# Reading a Binder Interface on an HTH HARE-Type Domain

What is the target? It is the HTH HARE-type domain-containing protein from Mesomycoplasma hyopneumoniae, a bacterium that causes pneumonia in pigs. The chain used here may be one domain of it.

Target sequence: MGLKPKKGYKNVKTIISIAIDFLKNRESAHFSDIFLEVQTSLMSKWENQLPNLSTDKILTLKRGELYKLLSIDGNFVPLGDNYWTLRSDLNA

What does the site look like? Its center is greasy, with Ile16, Leu69 and Ile72 of the target. To one side lie the target's aromatic Tyr67 and Trp84. Charged target residues, including Glu65, Lys68, Asp73 and Arg87, surround these, and several backbone groups are open to hydrogen bonds.

What meets it? A small helical protein, which lays helices 1, 2 and 4 against the site.

Starting binder: GLSPKEEEEAARFFGAYEILYPLVRAGLLTKKEVKKILKLRYPKMSEDSFKEGAKKFFKKGEDLDPNSEDAKILVKNIKKYIKAN

The two are predicted to dock like this:
Amino acid sequence: MGLKPKKGYKNVKTIISIAIDFLKNRESAHFSDIFLEVQTSLMSKWENQLPNLSTDKILTLKRGELYKLLSIDGNFVPLGDNYWTLRSDLNA
Amino acid sequence: GLSPKEEEEAARFFGAYEILYPLVRAGLLTKKEVKKILKLRYPKMSEDSFKEGAKKFFKKGEDLDPNSEDAKILVKNIKKYIKAN
Repeated sequence: MGLKPKKGYKNVKTIISIAIDFLKNRESAHFSDIFLEVQTSLMSKWENQLPNLSTDKILTLKRGELYKLLSIDGNFVPLGDNYWTLRSDLNA
Repeated sequence: GLSPKEEEEAARFFGAYEILYPLVRAGLLTKKEVKKILKLRYPKMSEDSFKEGAKKFFKKGEDLDPNSEDAKILVKNIKKYIKAN
């Protein structure tokens, strides 16, 4: 089972939560597909937070952040060739 | 040398140290918790690699903002994973 927002709390859109939700209904996905989903959800927020950076610079920084988060958050499992899946309790 | 797959794993391991460093500096994780999550997630990494990674806590890298919601969720998930294992 992936992480879900608890009932009664704000539904915070974060890189980790979006990546989990994207992978919940998939066997696996390539990093670039995960990042596109994250970007689609958060780009406006990032532009507001980083108003002095170009689009390309924001995307470079956030791609790096996503990769590092996938690499340490225990819900994510690398499959090689930059494909990712959720931890095994979702893939029996 | 390392195989391409082993090089990918090493890159993830060292990148993970880089994102964890600001959380340790902010007091949200301890160095012991960092070592434990990394041993659980990267059980095949050598002790020399752990020593090398730990030197990165002294050096600057790209930082995760410790006050961000992503940082808060990462800390929560790390502590949950350690407790479960």

How firm is the evidence? Structures and binding changes alike are computed, and no experiment has checked them.

## Helix 4 and the loop beside Ser71

Is it true, as a colleague thinks, that the N77Y mutant is predicted to bind more poorly than the starting design, which serves as the running best? Binder Asn77, on helix 4, hydrogen-bonds to target Asp73 and packs against it.

Result: Yes, your colleague is right; binding is predicted to be far weaker, and the running best is unchanged. The new Tyr77 touches target Asp73 and Gly74 and hydrogen-bonds to the Gly74 backbone, but the bond to Asp73 is gone. Binder Tyr81 also loses Gly74 and Arg87, perhaps because the bulkier ring disturbs its neighbor.

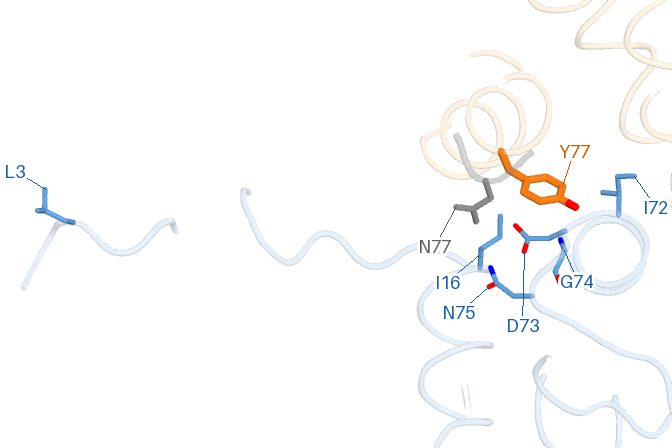
Close-up of N77Y, old side chain gray and new one orange, with target residues including Asp73 and Gly74 in blue. These views use one predicted model apiece and draw its polar contacts as dashes; the discussion ignores those that don't recur across predictions.

Suppose Y42I + E62K + Y81F is introduced. What happens to binding? Binder Tyr42, in a loop, hydrogen-bonds to the backbone of target Ser71. Loop residue Glu62 only grazes target Leu61 and Lys68, while Tyr81 on helix 4 packs against target Gly74 and Arg87.

Result: Binding is predicted to decrease greatly. The mutant has no reliably predicted placement, so its contacts cannot be read. Isoleucine cannot replace Tyr42's side-chain hydrogen bond, a likely cost, but the three substitutions came together and the blame stays shared.

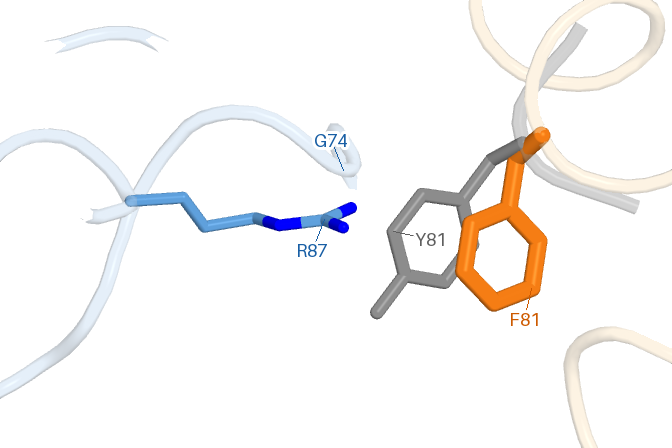
Close-up of Y81F, with target residues Gly74 and Arg87.

## Helix 1 beside Tyr67 and Trp84

Assume R12V were introduced. Is binding to the target predicted to drop? Binder Arg12, on helix 1, lies across target Tyr67, Ser71, Pro78 and Trp84.

Result: Yes, it is predicted to drop sharply. No dependable pose emerges for Val12. Valine is shorter and uncharged, so it probably cannot cover the aromatic patch as arginine does.

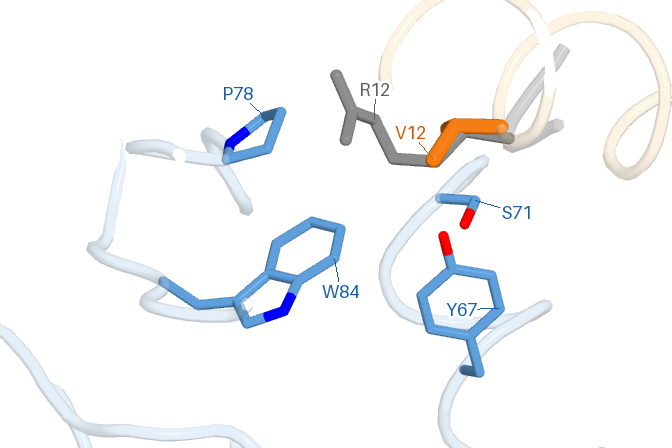
Close-up of R12V, with target residues Tyr67, Ser71, Pro78 and Trp84.

Would a colleague be right that the A11K mutant is predicted to bind more poorly than the running best? Binder Ala11 is also on helix 1 but makes no lasting contact with the target.

Result: No, the prediction is for tighter binding, and Lys11 is carried forward. The new side chain has no lasting target contact either, so the contacts do not explain the gain.

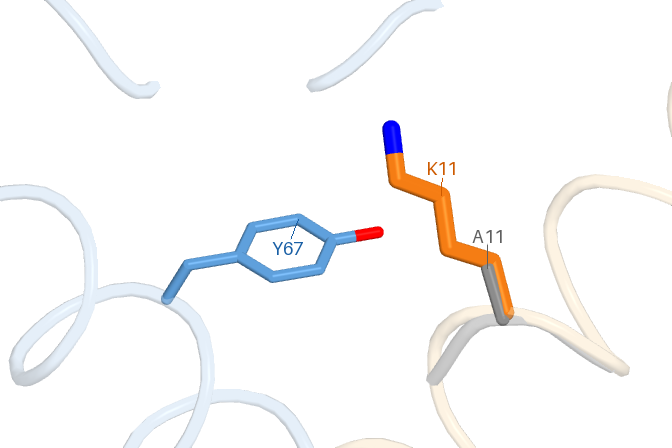
Close-up of A11K, with target residue Tyr67.

## The end of helix 4 near Val12 and Thr14

With P22A + S49M + E69D planned, what happens to binding? Binder Pro22 on helix 1 and Ser49 on helix 3 sit away from the target. Glu69, on helix 4, only brushes target Thr14.

Result: Binding is predicted to decrease greatly. Asp69 now packs against target Val12, and binder Ile78 gains target Ile72. Meanwhile binder Ile37 and Leu38 lose Ile72, and Ile19 trades target Leu69 for Ile72. The lost helix 2 packing may contribute, but which substitution causes it is unresolved.

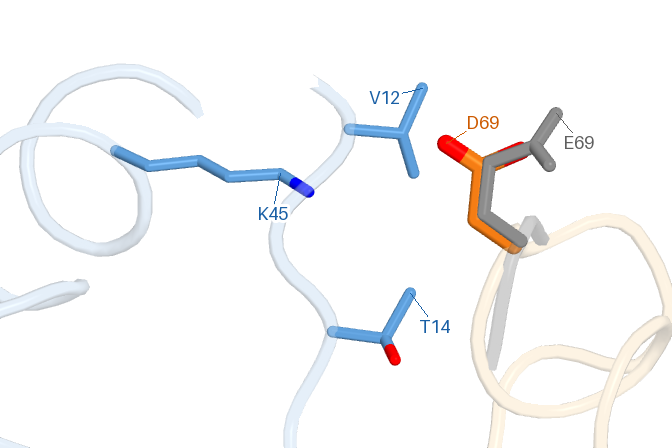
Close-up of E69D, with target residues Val12, Thr14 and Lys45.

Assume K31E + E69D + I73L were introduced. Is binding predicted to drop? Binder Lys31, on helix 2, has no lasting target contact, and Glu69 only brushes Thr14. Ile73, on helix 4, packs against target Thr14 and Ile16.

Result: No, it is predicted to stay about level, and the running best is kept. Asp69 again meets target Val12, while Leu73 keeps Ile16 and swaps Thr14 for target Tyr9. One greasy side chain replacing another probably preserves most of the packing.

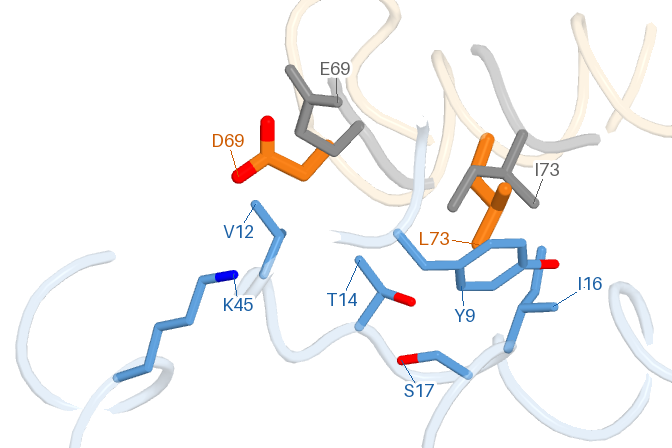
Close-up of I73L and E69D, with target residues including Tyr9, Val12, Thr14 and Ile16.

## Arg41, Arg12 and their neighbors

Is a colleague right to expect weaker predicted binding from the G1Q + K11A + R41K mutant than from the running best? Binder Gly1 and Lys11 lack lasting target contacts. Arg41, on helix 2, hydrogen-bonds to the backbone of target Leu70, Ser71 and Phe76 and packs against Ile72 and Gly74.

Result: No, binding is predicted to be comparable, and the running best stays. Lys41 still packs against Ile72 and bonds to the backbone of target Asp73 and Phe76. Keeping a positive, hydrogen-bonding side chain there may be enough.

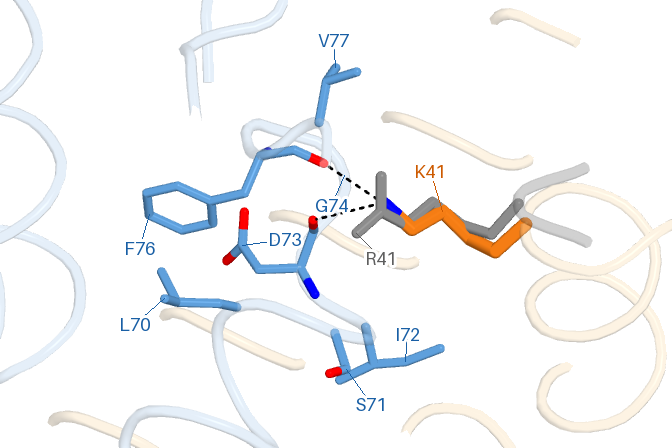
Close-up of R41K, with target residues including Ser71, Ile72, Asp73 and Phe76.

What happens to binding if R12V + E69V + Y81V is introduced? Binder Arg12 covers target Tyr67, Ser71, Pro78 and Trp84; Glu69 brushes Thr14; Tyr81 packs against Gly74, Arg87 and Leu90.

Result: Binding is predicted to decrease greatly, with no trustworthy new contacts to describe. R12V alone had the same large predicted cost, so it probably matters here too; the other two valines cannot be judged.

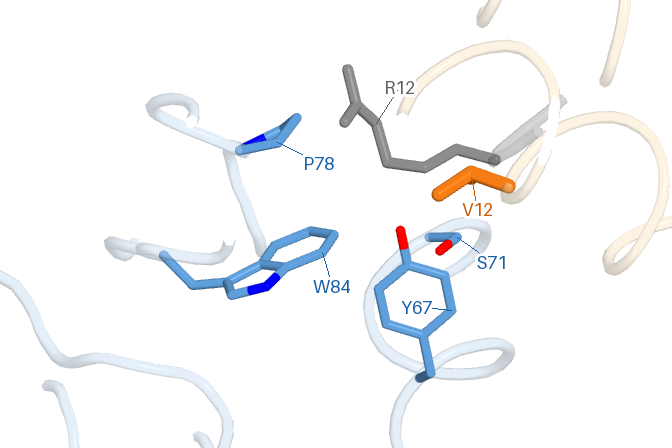
Close-up of R12V, with target residues Tyr67, Ser71, Pro78 and Trp84.

Assume R12E + E18M + L20M were introduced. Is binding predicted to drop? All three sit on helix 1. Binder Arg12 covers the aromatic patch, Glu18 forms a salt bridge with target Lys68, and Leu20 packs against target Ile72.

Result: Yes, it is predicted to drop sharply, and the predicted placement is too uncertain to read. Methionine is uncharged and cannot keep the salt bridge, a plausible part of the loss, though the substitutions are not separated.

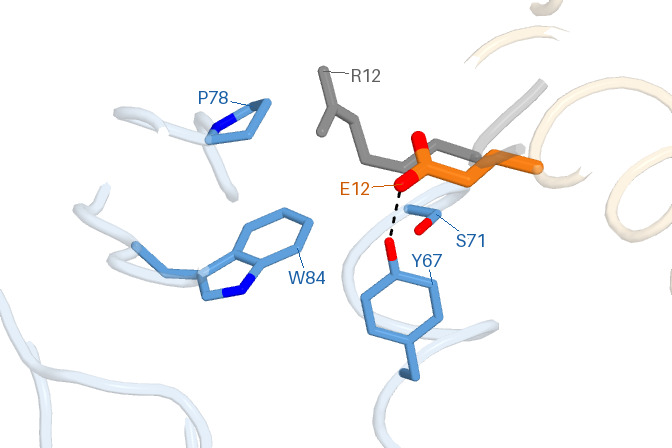
Close-up of R12E, with target residues Tyr67, Ser71, Pro78 and Trp84.

Is the L20W + R41F + E69S mutant predicted to bind more poorly than the running best, as a colleague believes? Binder Leu20 packs against target Ile72, Arg41 bonds to the backbone of Leu70, Ser71 and Phe76, and Glu69 brushes Thr14.

Result: Yes, your colleague is right; far weaker binding is predicted. The new contacts cannot be placed with confidence. Phenylalanine's side chain cannot make Arg41's hydrogen bonds, which may hurt, but Trp20 and Ser69 changed as well.

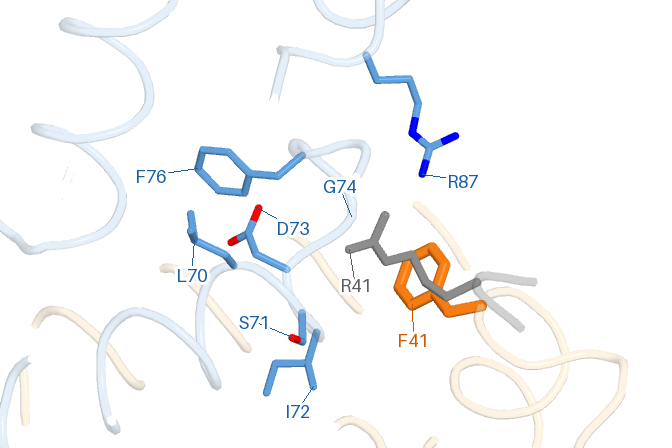
Close-up of R41F, with target residues including Leu70, Ser71, Gly74 and Phe76.

## The helix 4 core and the rim of helix 1

If L74P is introduced, what happens to binding? Binder Leu74, on helix 4, packs against target Ile16, Ile72 and Asp73.

Result: Binding is predicted to decrease greatly, and no secure pose is found. Proline tends to break helices, so it probably disrupts helix 4 as well as removing leucine's greasy contact.

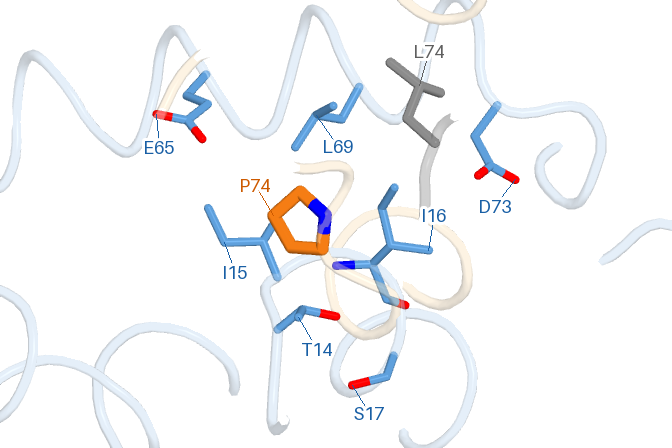
Close-up of L74P laid onto the earlier design's pose, with target residues including Ile16, Leu69 and Asp73.

Assume K11H were introduced. Is binding predicted to drop? Binder Lys11, on helix 1, has no lasting target contact.

Result: No, it is predicted to stay about level, and Lys11 remains. His11 does pack against target Tyr67, but this extra contact brings no predicted gain; the contacts do not say why.

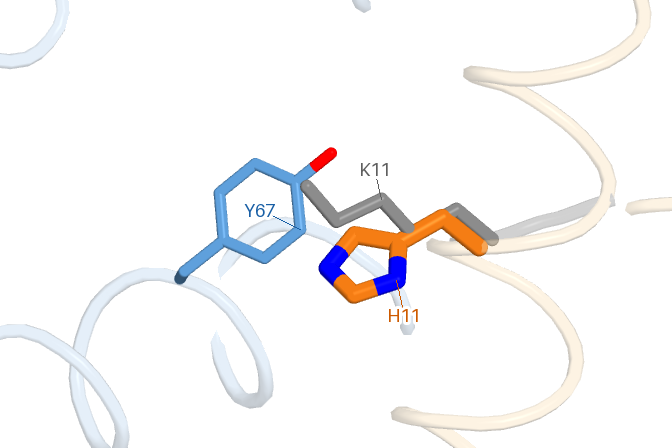
Close-up of K11H, with target residue Tyr67.

What of R41K on its own: is it predicted to bind more poorly than the running best, as a colleague thinks? Binder Arg41 still makes its backbone hydrogen bonds to target Leu70, Ser71 and Phe76.

Result: No, comparable binding is predicted, and Arg41 is kept. Lys41 packs against Ile72 and bonds to the backbone of Asp73 and Phe76, as before. With the substitution isolated, lysine looks like a fair stand-in, probably because it keeps the positive charge.

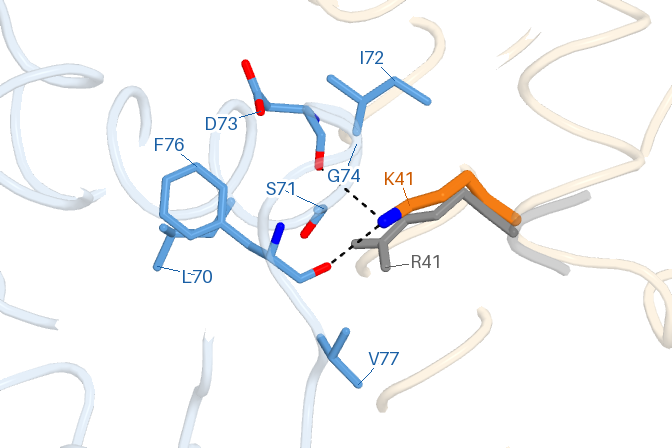
Close-up of R41K, with target residues including Leu70, Ser71, Asp73 and Phe76.

What happens to binding with E8M + G15E + E62Q? Binder Glu8, on helix 1, sits near target Asp81, a like charge. Gly15 on helix 1 and Glu62 in a loop merely graze target Lys68.

Result: Binding is predicted to decrease greatly, and no believable arrangement is available to explain it. Removing the like charge at position 8 does not rescue this mutant, but no single substitution can be blamed.

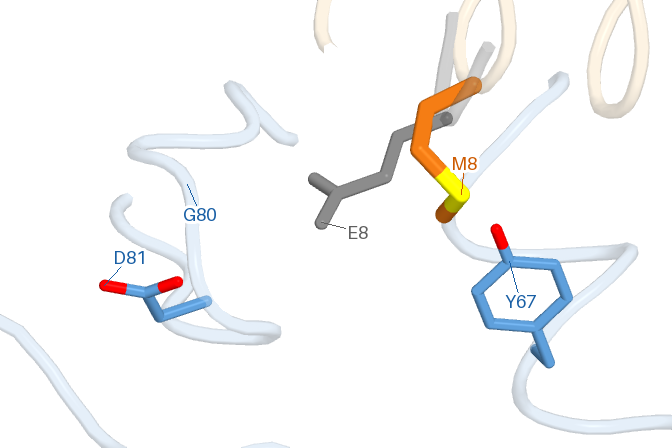
Close-up of E8M, with target residues Tyr67, Gly80 and Asp81.

Assume E8S were introduced alone. Is binding predicted to drop? The old residue is the same Glu8, close to target Asp81.

Result: Yes, it is predicted to drop sharply. Ser8 makes only slight contact with target Tyr67. Relief from the like charge evidently does not decide the outcome; serine's shorter, uncharged side chain may simply offer too little here.

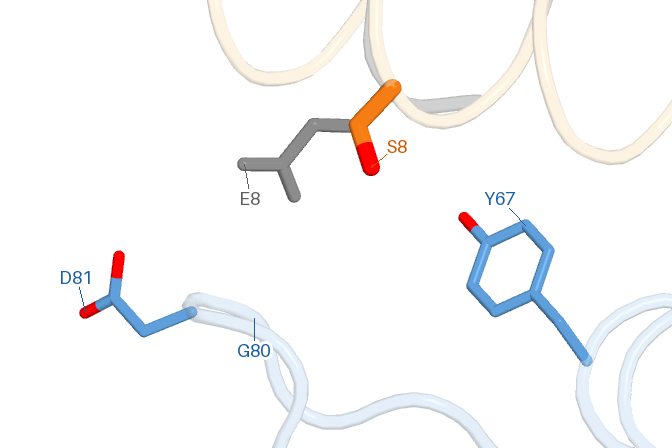
Close-up of E8S, with target residues Tyr67, Gly80 and Asp81.

Is a colleague right that R12Y + I37F + Y42Q is predicted to bind more poorly than the running best? Binder Arg12 covers the aromatic patch, Ile37 on helix 2 packs against target Ile72, and Tyr42 hydrogen-bonds to the Ser71 backbone.

Result: Yes, far weaker binding is predicted, without a pose clear enough to interpret. Tyrosine lacks arginine's positive charge, which may matter, but all three positions changed.

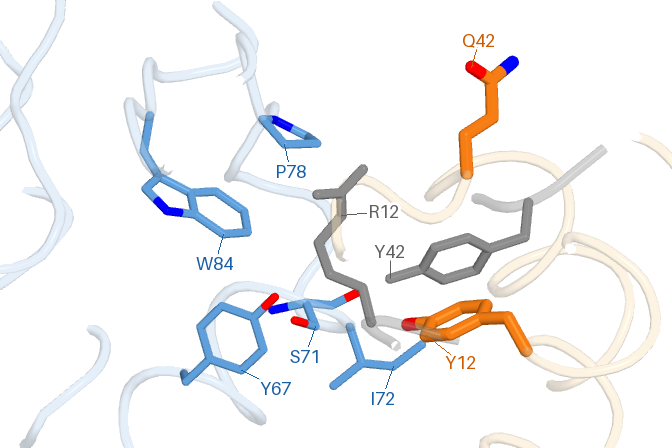
Close-up of R12Y and Y42Q laid onto the earlier design's pose, with target residues including Tyr67, Ser71 and Trp84.

## Helix 4 and the loop leading into it

With L64F + E69Q + Y81R planned, what happens to binding? Binder Leu64, in the loop, barely meets target Glu65. Glu69 brushes Thr14, and Tyr81 packs against Gly74, Arg87 and Leu90.

Result: Binding is predicted to increase, and all three substitutions are carried forward. Phe64 packs against target Glu65 and Leu69, and Gln69 against Val12. Arg81, however, sits near target Arg87, a like charge, and Ile37 and Leu38 lose Ile72. Phe64's larger surface may help outweigh this, though its share is not isolated.

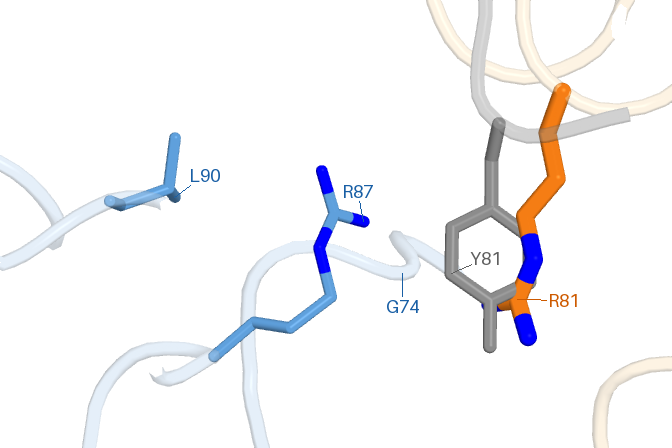
Close-up of Y81R, with target residues Gly74, Arg87 and Leu90.

Assume Q69D + I73V + R81Y were introduced. Is binding predicted to drop? On binder helix 4, Gln69 packs against target Val12, Ile73 against Thr14 and Ile16, and Arg81 faces Arg87.

Result: No, it is predicted to rise, and all three are carried forward. Asp69 and Val73 keep their predecessors' contacts. Tyr81 packs against Gly74 and Arg87 again, and Ile78 gains Ile72, while Asp70 loses some contact. Removing the arginine pair's repulsion probably helps, but the credit is shared.

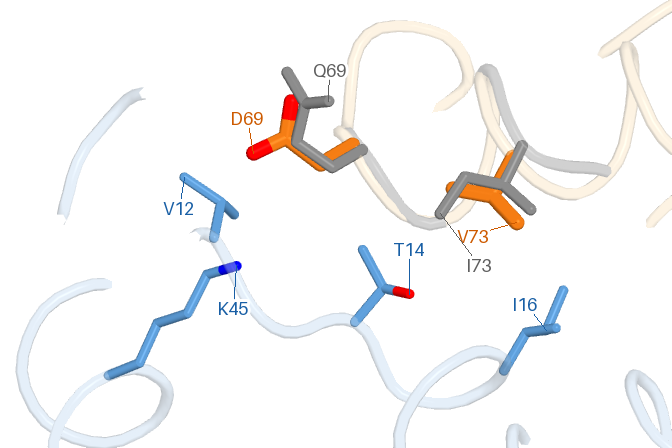
Close-up of I73V and Q69D, with target residues Val12, Thr14, Ile16 and Lys45.

Is Y42K + N77A + K80F predicted to bind more poorly than the running best, as a colleague suspects? Binder Tyr42 bonds to the Ser71 backbone, Asn77 bonds to and packs against Asp73, and Lys80 on helix 4 barely meets Leu90.

Result: Yes, your colleague is right; far weaker binding is predicted, with no settled pose. Alanine cannot keep Asn77's side-chain hydrogen bond, a likely loss, but the other changes may contribute.

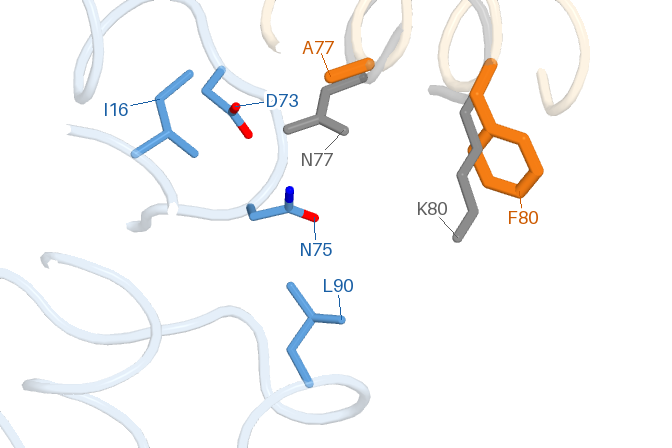
Close-up of N77A and K80F, with target residues Ile16, Asp73, Asn75 and Leu90.

## What this target wants from a binder

Which design ends as the best? It is the one carrying A11K + L64F + E69D + I73V relative to the start, and its binding is predicted to be far stronger than the starting design's.

Final binder: GLSPKEEEEAKRFFGAYEILYPLVRAGLLTKKEVKKILKLRYPKMSEDSFKEGAKKFFKKGEDFDPNSDDAKVLVKNIKKYIKAN

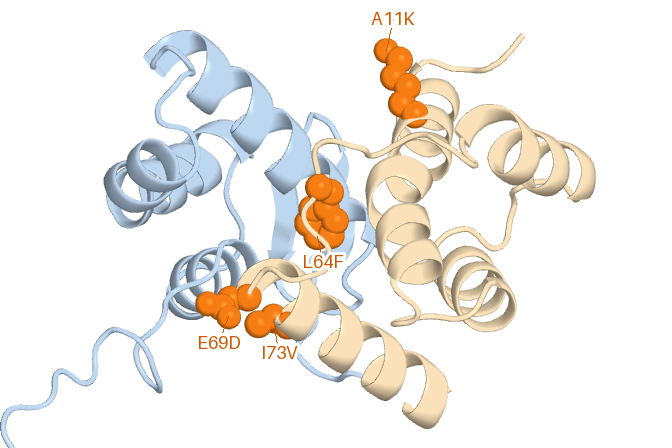
The whole final complex, target pale blue and binder pale orange, with side chains that differ from the start as orange spheres.

Which positions carry the interface? The predictions favor Arg12 across target Tyr67 and Trp84, and Glu8 beside it, which hydrogen-bonds to Tyr67 in the final model. They favor Asn77 facing Asp73, and a greasy, helix-friendly Leu74 against Ile16 and Ile72. Single substitutions at each of these are predicted to be very costly.

Where is there latitude? Position 41 accepts arginine or lysine in the predictions, both positive and able to bond to the target's backbone. Position 73 appears to tolerate isoleucine, leucine or valine, and position 69 aspartate, though those came in combinations. Lys11 is favored over alanine for reasons the contacts leave open.

What remains uncertain? Keeping Tyr42 and the Glu18 salt bridge to Lys68 is sensible, but neither was tested alone. Phe64 and Tyr81 belong to the best design without separate proof of their worth.

What should be avoided? The predictions disfavor valine at position 12, serine at 8, tyrosine at 77 and proline at 74. More broadly, they favor keeping the polar anchors around the greasy center, and they warn against assuming that an added contact brings a predicted gain in affinity.